The target was a nucleotidase from the Terrabacteria group.

Target sequence: MRLGIDLDGVVADFDNCWLDRYHSEFGGERMSTPIEWDGLHRLTHFPDMPAFWDWVRLRRIFRQLEPIPGALAGLRSLAADGHDIVIISAKFDWAIPETLEWIAEHRLPTREIHFRGDKHEVACDVYLDDSPIALPNFVKERPEALVCRMVAPWNTPIDGAVDIPDWDRFLTVVADREPVGDVAQR

Starting minibinder sequence: MKKLNMTKKELLYMLFAILAYFEDDDVIRVYIKNKDGKIFHFVFKNKETVLELIIKVENGKIDDEEEEE

Structure prediction before any mutation:
């Protein structure tokens, strides 16, 4: 199957990285993981999101992310089973080179990478994403696809999407989607 | 001038990362949709082609990736 996989919050741990870096650079106690999708600057001394993103950019934070637990092993297992791993990530233009460096360093088993906001326009059999914006669009625009929500504090259950608390559960859900025997030919 | 808002330095970092990522007989496809809705399709077919592109970028001869062959 073609598996459309998000990066940030699914494979790459953006929030813990910037929170740790913010605490290290500006002091104070380590903040809790954000519970909202946007407005991250409100957890910081930055006046707005543009100032927050300038700091992220200047520190090359997207280059320095840790993998989400189970993500790399899970992707390698899915690729070994014959699935096509398709990366679909919404990134600012300035973040694209750093993201490709990160993908290369961690040897992600993908050969097709899309940088865009309208992710549902990339046809996949399965989508895994944490975005409260992308997930409804997948359900609406790709009714034939298996839409998987990576459970996080900043999203909630969505009708037509399967809840995925971790990578072990995602592997199970993908295996259950497969027809008995070999992967279906397209 | 530039279709993808990238500096020369950023483009070189990307190309070196792609070069290091290659396995033998590998093809890597990168698609970037810009704000105007245009899709840039980069096909990296082999290490030699990527090396040639790095040289062209360093010499100021190419601001964009090559299109599909």
């Amino acid at each position: 199957m073609r598996l459309g996989i998000d990066l940030d919050g699914v494979v790459a741990d953006f929030d813990n990285c910037w929170l740790d870096r913010y605490h290290s650079e500006f002091g104070g106690e380590r903040m809790s993981t954000p519970i909202e999708w946007d407005g991250l600057h409100r957890l910081t001394h930055f006046p707005d999101m543009p100032a927050f993103w300038d700091w992220v950019r200047l520190r090359r934070i997207f280059r320095q992310l840790e993998p989400i637990p189970g993500a790399l092993a899970g992707l390698r297992s899915l690729a070994a089973d014959g699935h096509d791993i398709v990366i679909i990530s919404a990134k600012f233009d300035w973040a694209i080179p750093e993201t490709l460096e990160w993908i290369a360093e961690h040897r992600l088993p993908t050969r097709e990478i899309h940088f865009r906001g309208d992710k549902h326009e990339v046809a996949c059999d399965v989508y895994l994403d944490d975005s409260p914006i992308a997930l409804p669009n997948f359900v609406k625009e790709r009714p034939e696809a298996l839409v998987c929500r990576m459970v996080a504090p900043w999203n909630t259950p969505i009708d037509g999407a399967v809840d995925i608390p971790d990578w072990d559960r995602f592997l199970t859900v993908v295996a259950d989607r497969e027809p008995v025997g070999d992967v279906a030919q397209r | 001038m530039k279709k993808l808002n990238m500096t020369k330095k950023e483009l070189l970092y990307m190309l070196f990362a792609i070069l290091a990522y290659f396995e033998d007989d590998d093809v890597i496809r990168v698609y970037i949709k810009n704000k105007d809705g245009k899709i840039f399709h980069f096909v990296f077919k082999n290490k030699e082609t990527v090396l040639e592109l790095i040289i062209k970028v360093e010499n100021g001869k190419i601001d964009d990736e090559e299109e599909e062959e």

All structures and effects on binding were predicted computationally, and none was measured.

## Mutant 1

Together, the binder mutations Y21K, R29D and I32M were expected to make binding neither stronger nor weaker. Y21, on the first helix, had packed against target I103, A104, R107 and R111 and hydrogen-bonded to the adjoining loop. In a shifted pose, K21 lay against target A104 and E105, near the like-charged R63. D29 kept the backbone hydrogen bonds to target R111 and I113, and M32 still touched target I96 and F115. The starting sequence remained the working design.

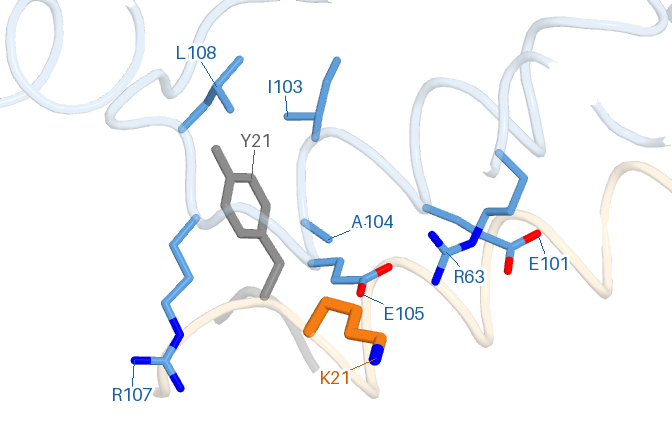
Y21K is shown with the old side chain in gray, the new one in orange, and target residues including R63, A104, E105 and R107 in blue. The close-ups each come from a single predicted structure, whose polar contacts are dashed; a bond that most other predictions lack is treated as absent in the text.

## Mutant 2

The combination of E10L, K33H and I39V was predicted to be affinity-neutral and was not kept. H33 gave up the lysine's salt bridges to target D118 and E121 but hydrogen-bonded to target R116, which position 39 no longer grazed. Binder Y21 also lost hydrogen bonds. L10 reached beyond target P97 to D93 and W94, which may have offset these losses.

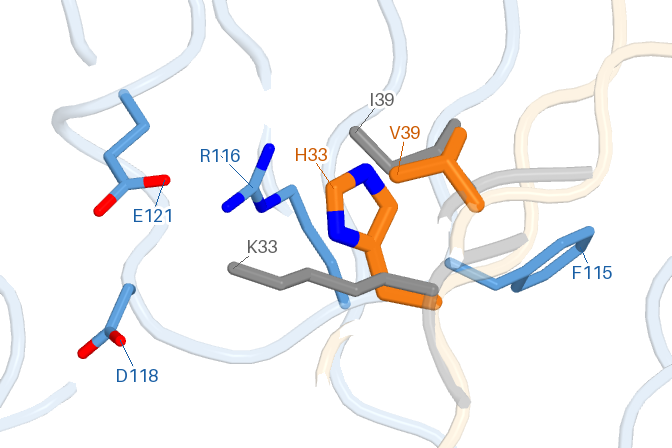
K33H and I39V are shown with target F115, R116, D118 and E121.

## Mutant 3

Once Y21E and R29Y were made, the predicted interaction was severely undermined, and the pair was discarded. The binder could not be placed reliably, so there were no new contacts to compare. Replacing the well-packed Y21 ring with a carboxylate was a plausible cause, but its effect could not be separated from that of R29Y.

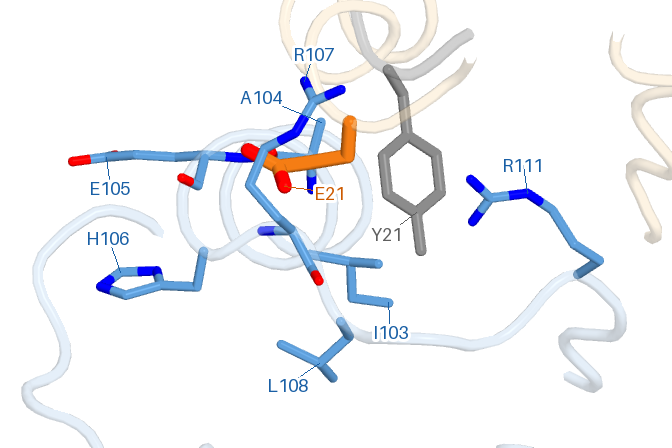
Y21E is laid onto the earlier design's pose, with target residues including I103, A104, R107 and R111.

## Mutant 4

In the mutant carrying Y13Q and I32Q, predicted binding was preserved. Y13 had only brushed target R60 and E101, whereas Q13 met P97 and hydrogen-bonded to E101. On the binder's first strand, Q32 stayed against target I96 and traded contact with F115 for a hydrogen bond to D93. The new polar bonds may have balanced the lost hydrophobic contact. Neither mutation was kept.

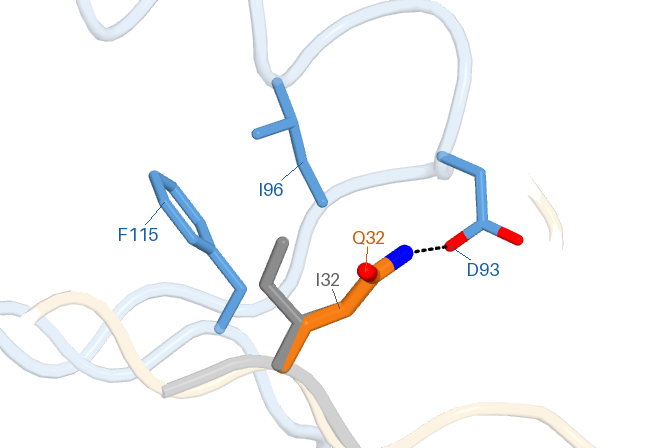
I32Q is shown with target D93, I96 and F115.

## Mutant 5

The computed verdict on Y13R, I18L and F22Q was beneficial, and this mutant became the working design. R13 lay more fully against target R60 and E101 than the tyrosine had, its charge plausibly suiting E101 despite the nearby R60. L18 grazed target A104, and Q22 lost a faint contact with target R107. Binder Y21 and V30 gained packing with target L108 and L100, respectively. No one mutation could be credited.

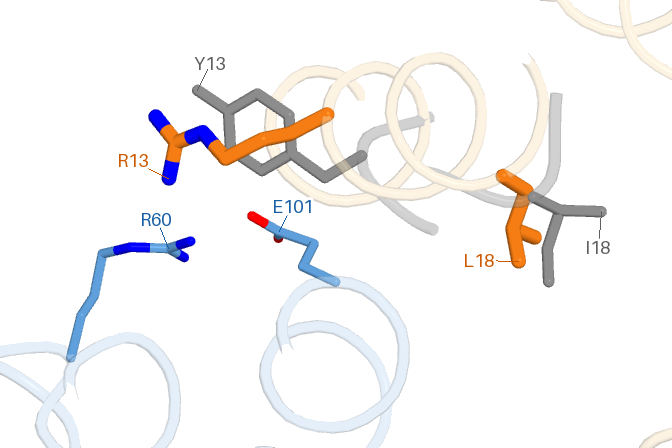
Y13R and I18L are shown with target R60 and E101.

## Mutant 6

If given A17K and Y21F, the binder was predicted to bind less strongly, so both were dropped. K17 touched target E101, as alanine had. F21 retained only packing with target A104 and R107, and the hydrogen bonds to R107, L108, T110 and R111 disappeared. Binder A20 and E23 also lost their bonds to target R107. Phenylalanine lacks the tyrosine hydroxyl, which may have helped seat the helix against this target loop.

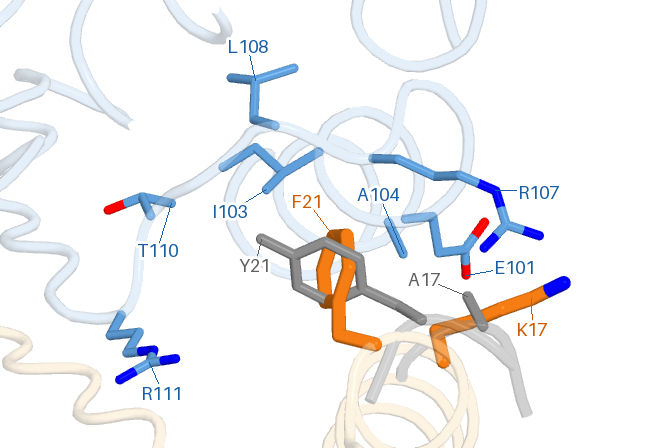
Y21F and A17K are shown with target residues including E101, R107, L108, T110 and R111.

## Mutant 7

There was reason to expect weaker binding from A20L and K33L, and they were not adopted. L20 lost the backbone hydrogen bond to target R107, perhaps because of its greater bulk. L33 kept its backbone bond to target F115 and removed a like charge beside target R116, but an uncharged side chain could not form the salt bridges to target D118 and E121.

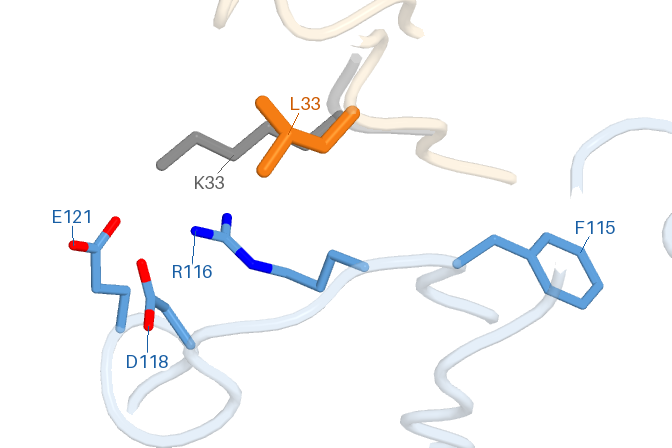
K33L is shown with target F115, R116, D118 and E121.

## Mutant 8

In the modelled complex, R13K, E23Q and I32V together reduced affinity, and they were set aside. K13 stayed near the positive target R60 but no longer packed against it or E101. Neutral Q23 lost the salt bridge to target R107, and binder Y21 and I28 lost packing with target R111. V32 still met target I96 and F115, which made the other two mutations likelier causes.

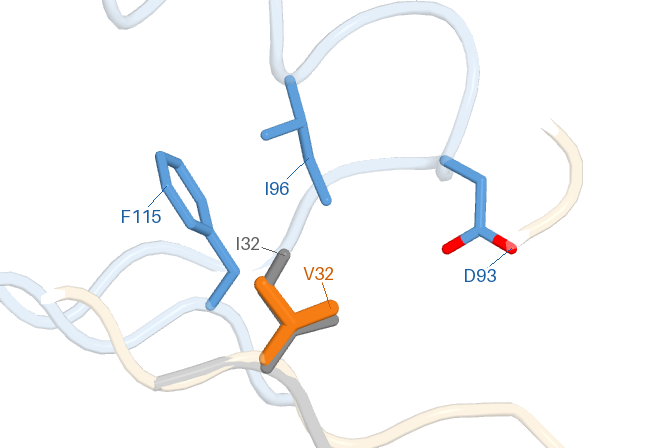
I32V is shown with target D93, I96 and F115.

## Mutant 9

With V43I and E67F in place, the predicted interaction was strengthened, and both entered the working design. Neither position 43, on the binder's second strand, nor position 67, in its acidic tail, had a persistent target contact before or after. The contacts did not explain the gain.

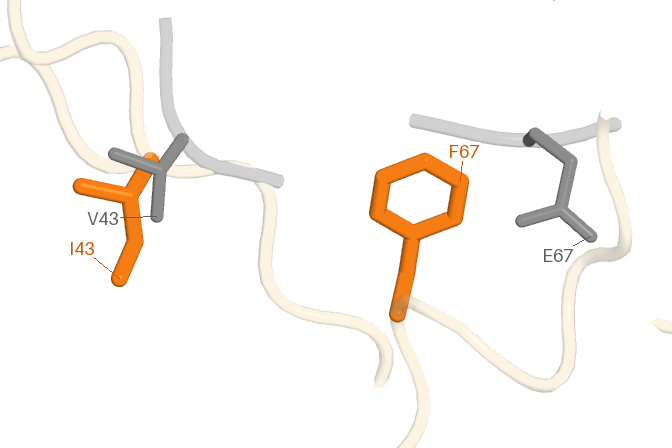
V43I and E67F are shown, with no target residue close enough to be drawn.

## Mutant 10

In the A20T and Y21E mutant, predicted binding was greatly diminished, and the working design stood. T20 lost the backbone hydrogen bond to target R107. E21 formed a salt bridge with that arginine, but binder E23 lost its own, and the tyrosine's contacts with target I103, L108 and T110 vanished. The new charge pair apparently could not make up for these losses.

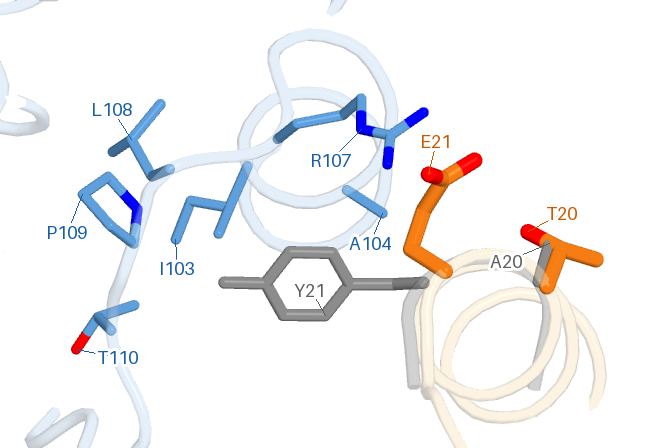
Y21E and A20T are shown with target I103, A104, R107, L108, P109 and T110.

## Mutant 11

R13Y with Y21S was computed to be highly detrimental and was rejected. R13 had formed a salt bridge with target E101, and Y21 had gripped the target's R107 loop, but neither replacement held a steady contact. The pose shifted, and binder E10, A17 and E23 lost contacts too, suggesting that the helix had lost support at two points at once.

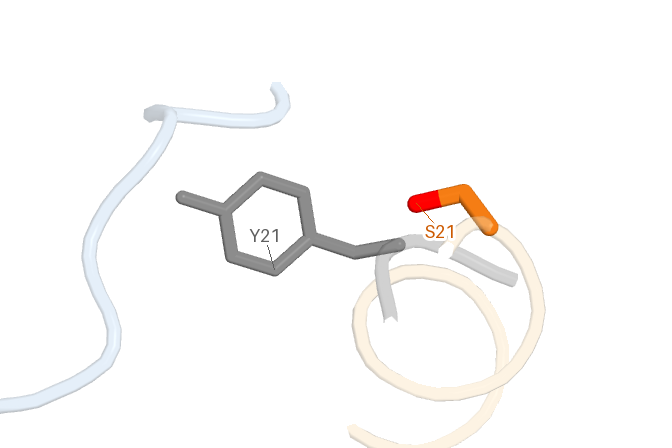
Y21S is shown with the old binder laid onto the new pose and no target residue close enough to be drawn.

## Mutant 12

If mutated by E10S and I39K, the binder was expected to bind far more strongly, and both mutations were carried forward. S10 rested against target P97, as the glutamate had. K39 replaced a faint contact with target R116 by a nearby like charge, which offered no obvious benefit. Elsewhere, the backbone of binder N5 gained hydrogen bonds to target D93 and W94. The smaller serine may have let that binder loop settle closer, although neither mutation was tested alone.

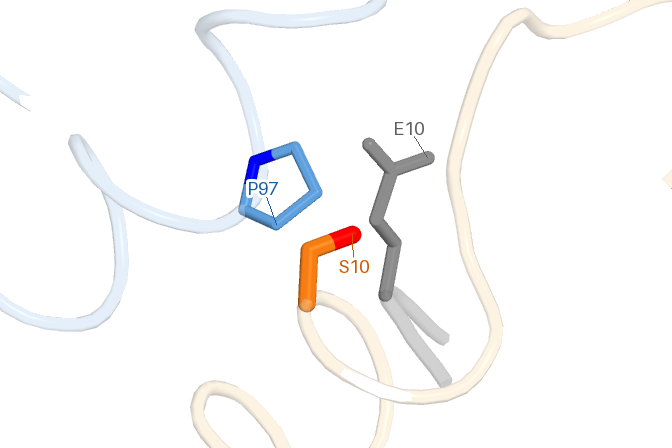
E10S is shown with target P97.

## Mutant 13

M6L and D63V were expected to make binding much weaker and were not kept. M6 had spanned target I96 and P97, whereas the shorter, branched leucine touched only P97. Binder N5 lost its bond to target W94, and binder E23 its salt bridge to target R107. Position 63 had no steady target contact in either form, pointing tentatively to M6L.

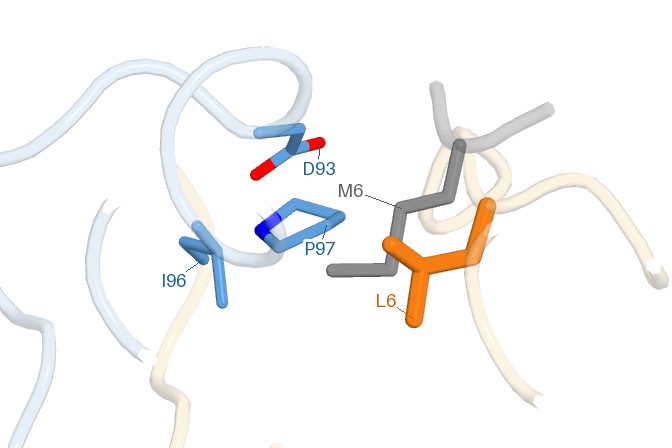
M6L is shown with target D93, I96 and P97.

## Mutant 14

A17W with I28R was predicted to be a strongly affinity-reducing change and was discarded. W17 reached past target E101 to R63 and E105, but binder Y21 lost its backbone bond to target R107. I28 had packed against target R111, whereas R28 only grazed it and T110. Crowding at the helix and repulsion between the arginines were both possible causes.

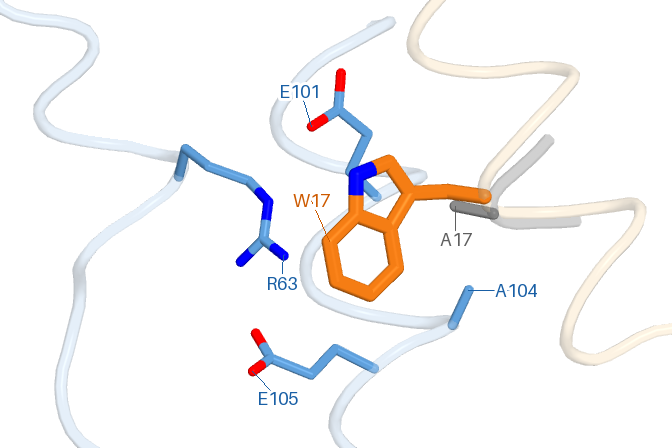
A17W is shown with target R63, E101, A104 and E105.

## Mutant 15

Once M6L and E65A were introduced, the modelled interaction was greatly weakened, so the working design was retained. Position 65 had no lasting target contact before or after. Position 6 again lost target I96, and the bond from binder N5 to target W94 again broke. This recurrence with a different tail mutation strengthened the case against leucine.

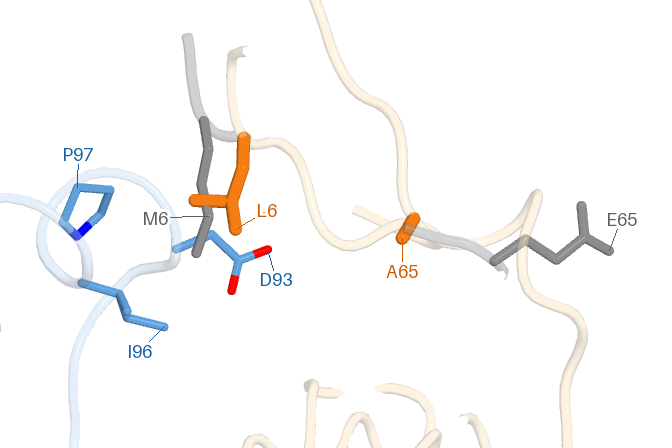
M6L and E65A are shown with target D93, I96 and P97.

## Mutant 16

For the mutant combining N5W, M14Y and V27Y, predicted binding was sharply diminished, and none of the three was kept. W5 lay against target I96 and P97 instead of hydrogen-bonding to D93 and W94. Binder M6 lost target I96, possibly displaced by the tryptophan. Y14 kept target L100 but lost P97, while position 27 still only brushed target R111.

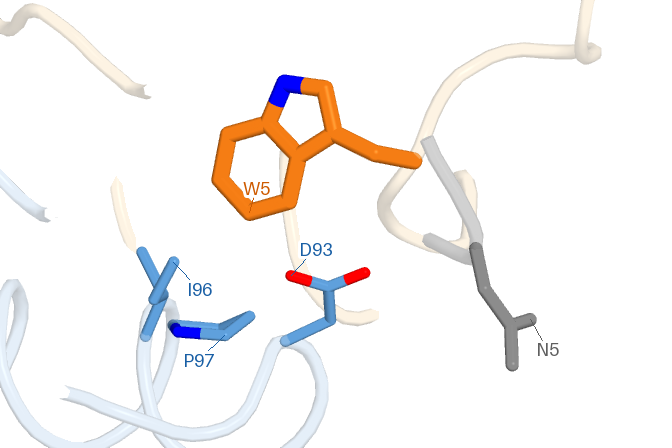
N5W is shown with target D93, I96 and P97, with the old binder laid onto the new pose.

## Mutant 17

The computed verdict on M6L, M14S and D26E was strongly detrimental, and they were dropped. This time L6 retained target I96, and S14 added hydrogen bonds to target P97 and E101. However, E26 lost the salt bridge to target R111, and binder N5 again lost target W94. Leucine's apparent cost may therefore have lain more in loop geometry than in lost packing.

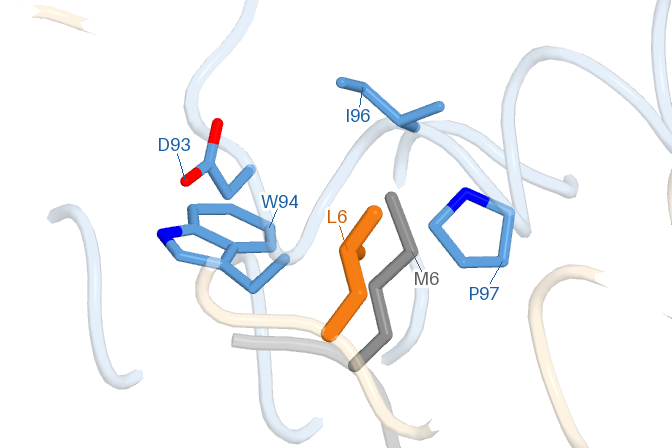
M6L is shown with target D93, W94, I96 and P97.

## Mutant 18

If given M6L and M14S, the binder was predicted to bind far less strongly, so a large loss did not require D26E. S14 still touched target P97 and L100, though serine offers little hydrophobic surface. L6 exchanged target I96 for D93, and the bond from binder N5 to target W94 was absent once more. The pair was not adopted.

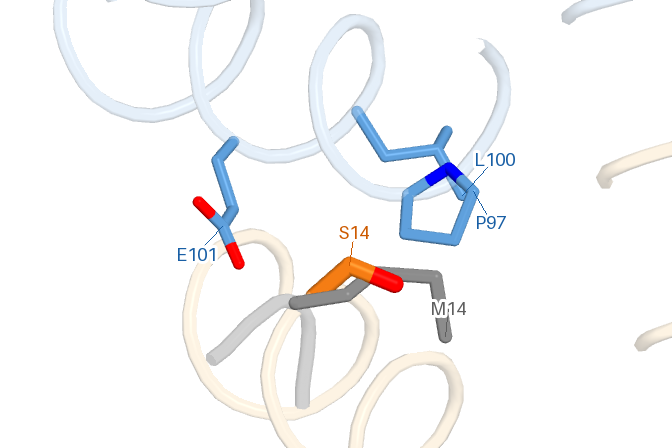
M14S is shown with target P97, L100 and E101.

## Final design and target preferences

The best design was mutant 12, which carried E10S, Y13R, I18L, F22Q, I39K, V43I and E67F. It was predicted to bind far better than the starting design, through a confidently modelled interface.

Final sequence: MKKLNMTKKSLLRMLFALLAYQEDDDVIRVYIKNKDGKKFHFIFKNKETVLELIIKVENGKIDDEEFEE

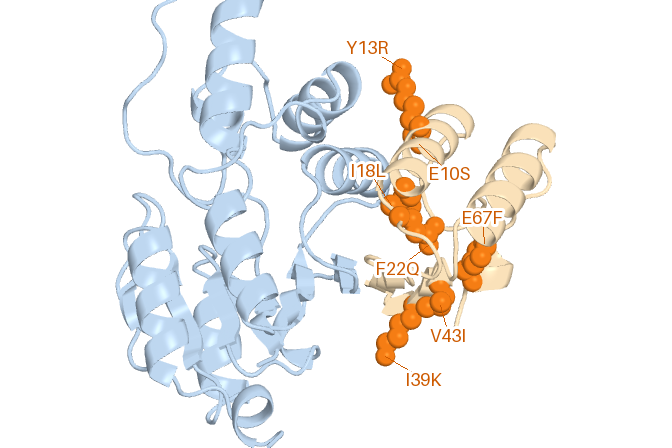
The final complex is shown with the target in pale blue, the binder in pale orange, and side chains that differ from the start as orange spheres.

The predictions favored a binder whose strand, at positions 29, 31 and 33, paired through its backbone with target R111, I113 and F115. Hydrophobic I28, V30 and I32 packed alongside, although position 32 also accepted methionine or glutamine in combined mutants. Complementary charges flanked the strand: binder E23 with target R107, binder D26 with target R111, and binder K33 with target D118 and E121, where histidine was also tolerated.

On the binder's helix, the favored set was a small S10 at target P97, R13 near target R60 and E101, a hydrophobic M14 on target L100, alanines at 17 and 20, and a Y21 that both packed and hydrogen-bonded. The preceding loop did best with a flexible M6 over target I96 and P97 and the N5 backbone bonded to target D93 and W94.

The predictions argued against leucine at binder position 6, bulky residues at 5, 17 or 20, arginine at 28, and serine or tyrosine at 14. Glutamate, serine and phenylalanine at 21 also fared poorly, and only lysine was tolerated there, in a shifted pose. Because every mutant combined several mutations, these preferences remained inferences.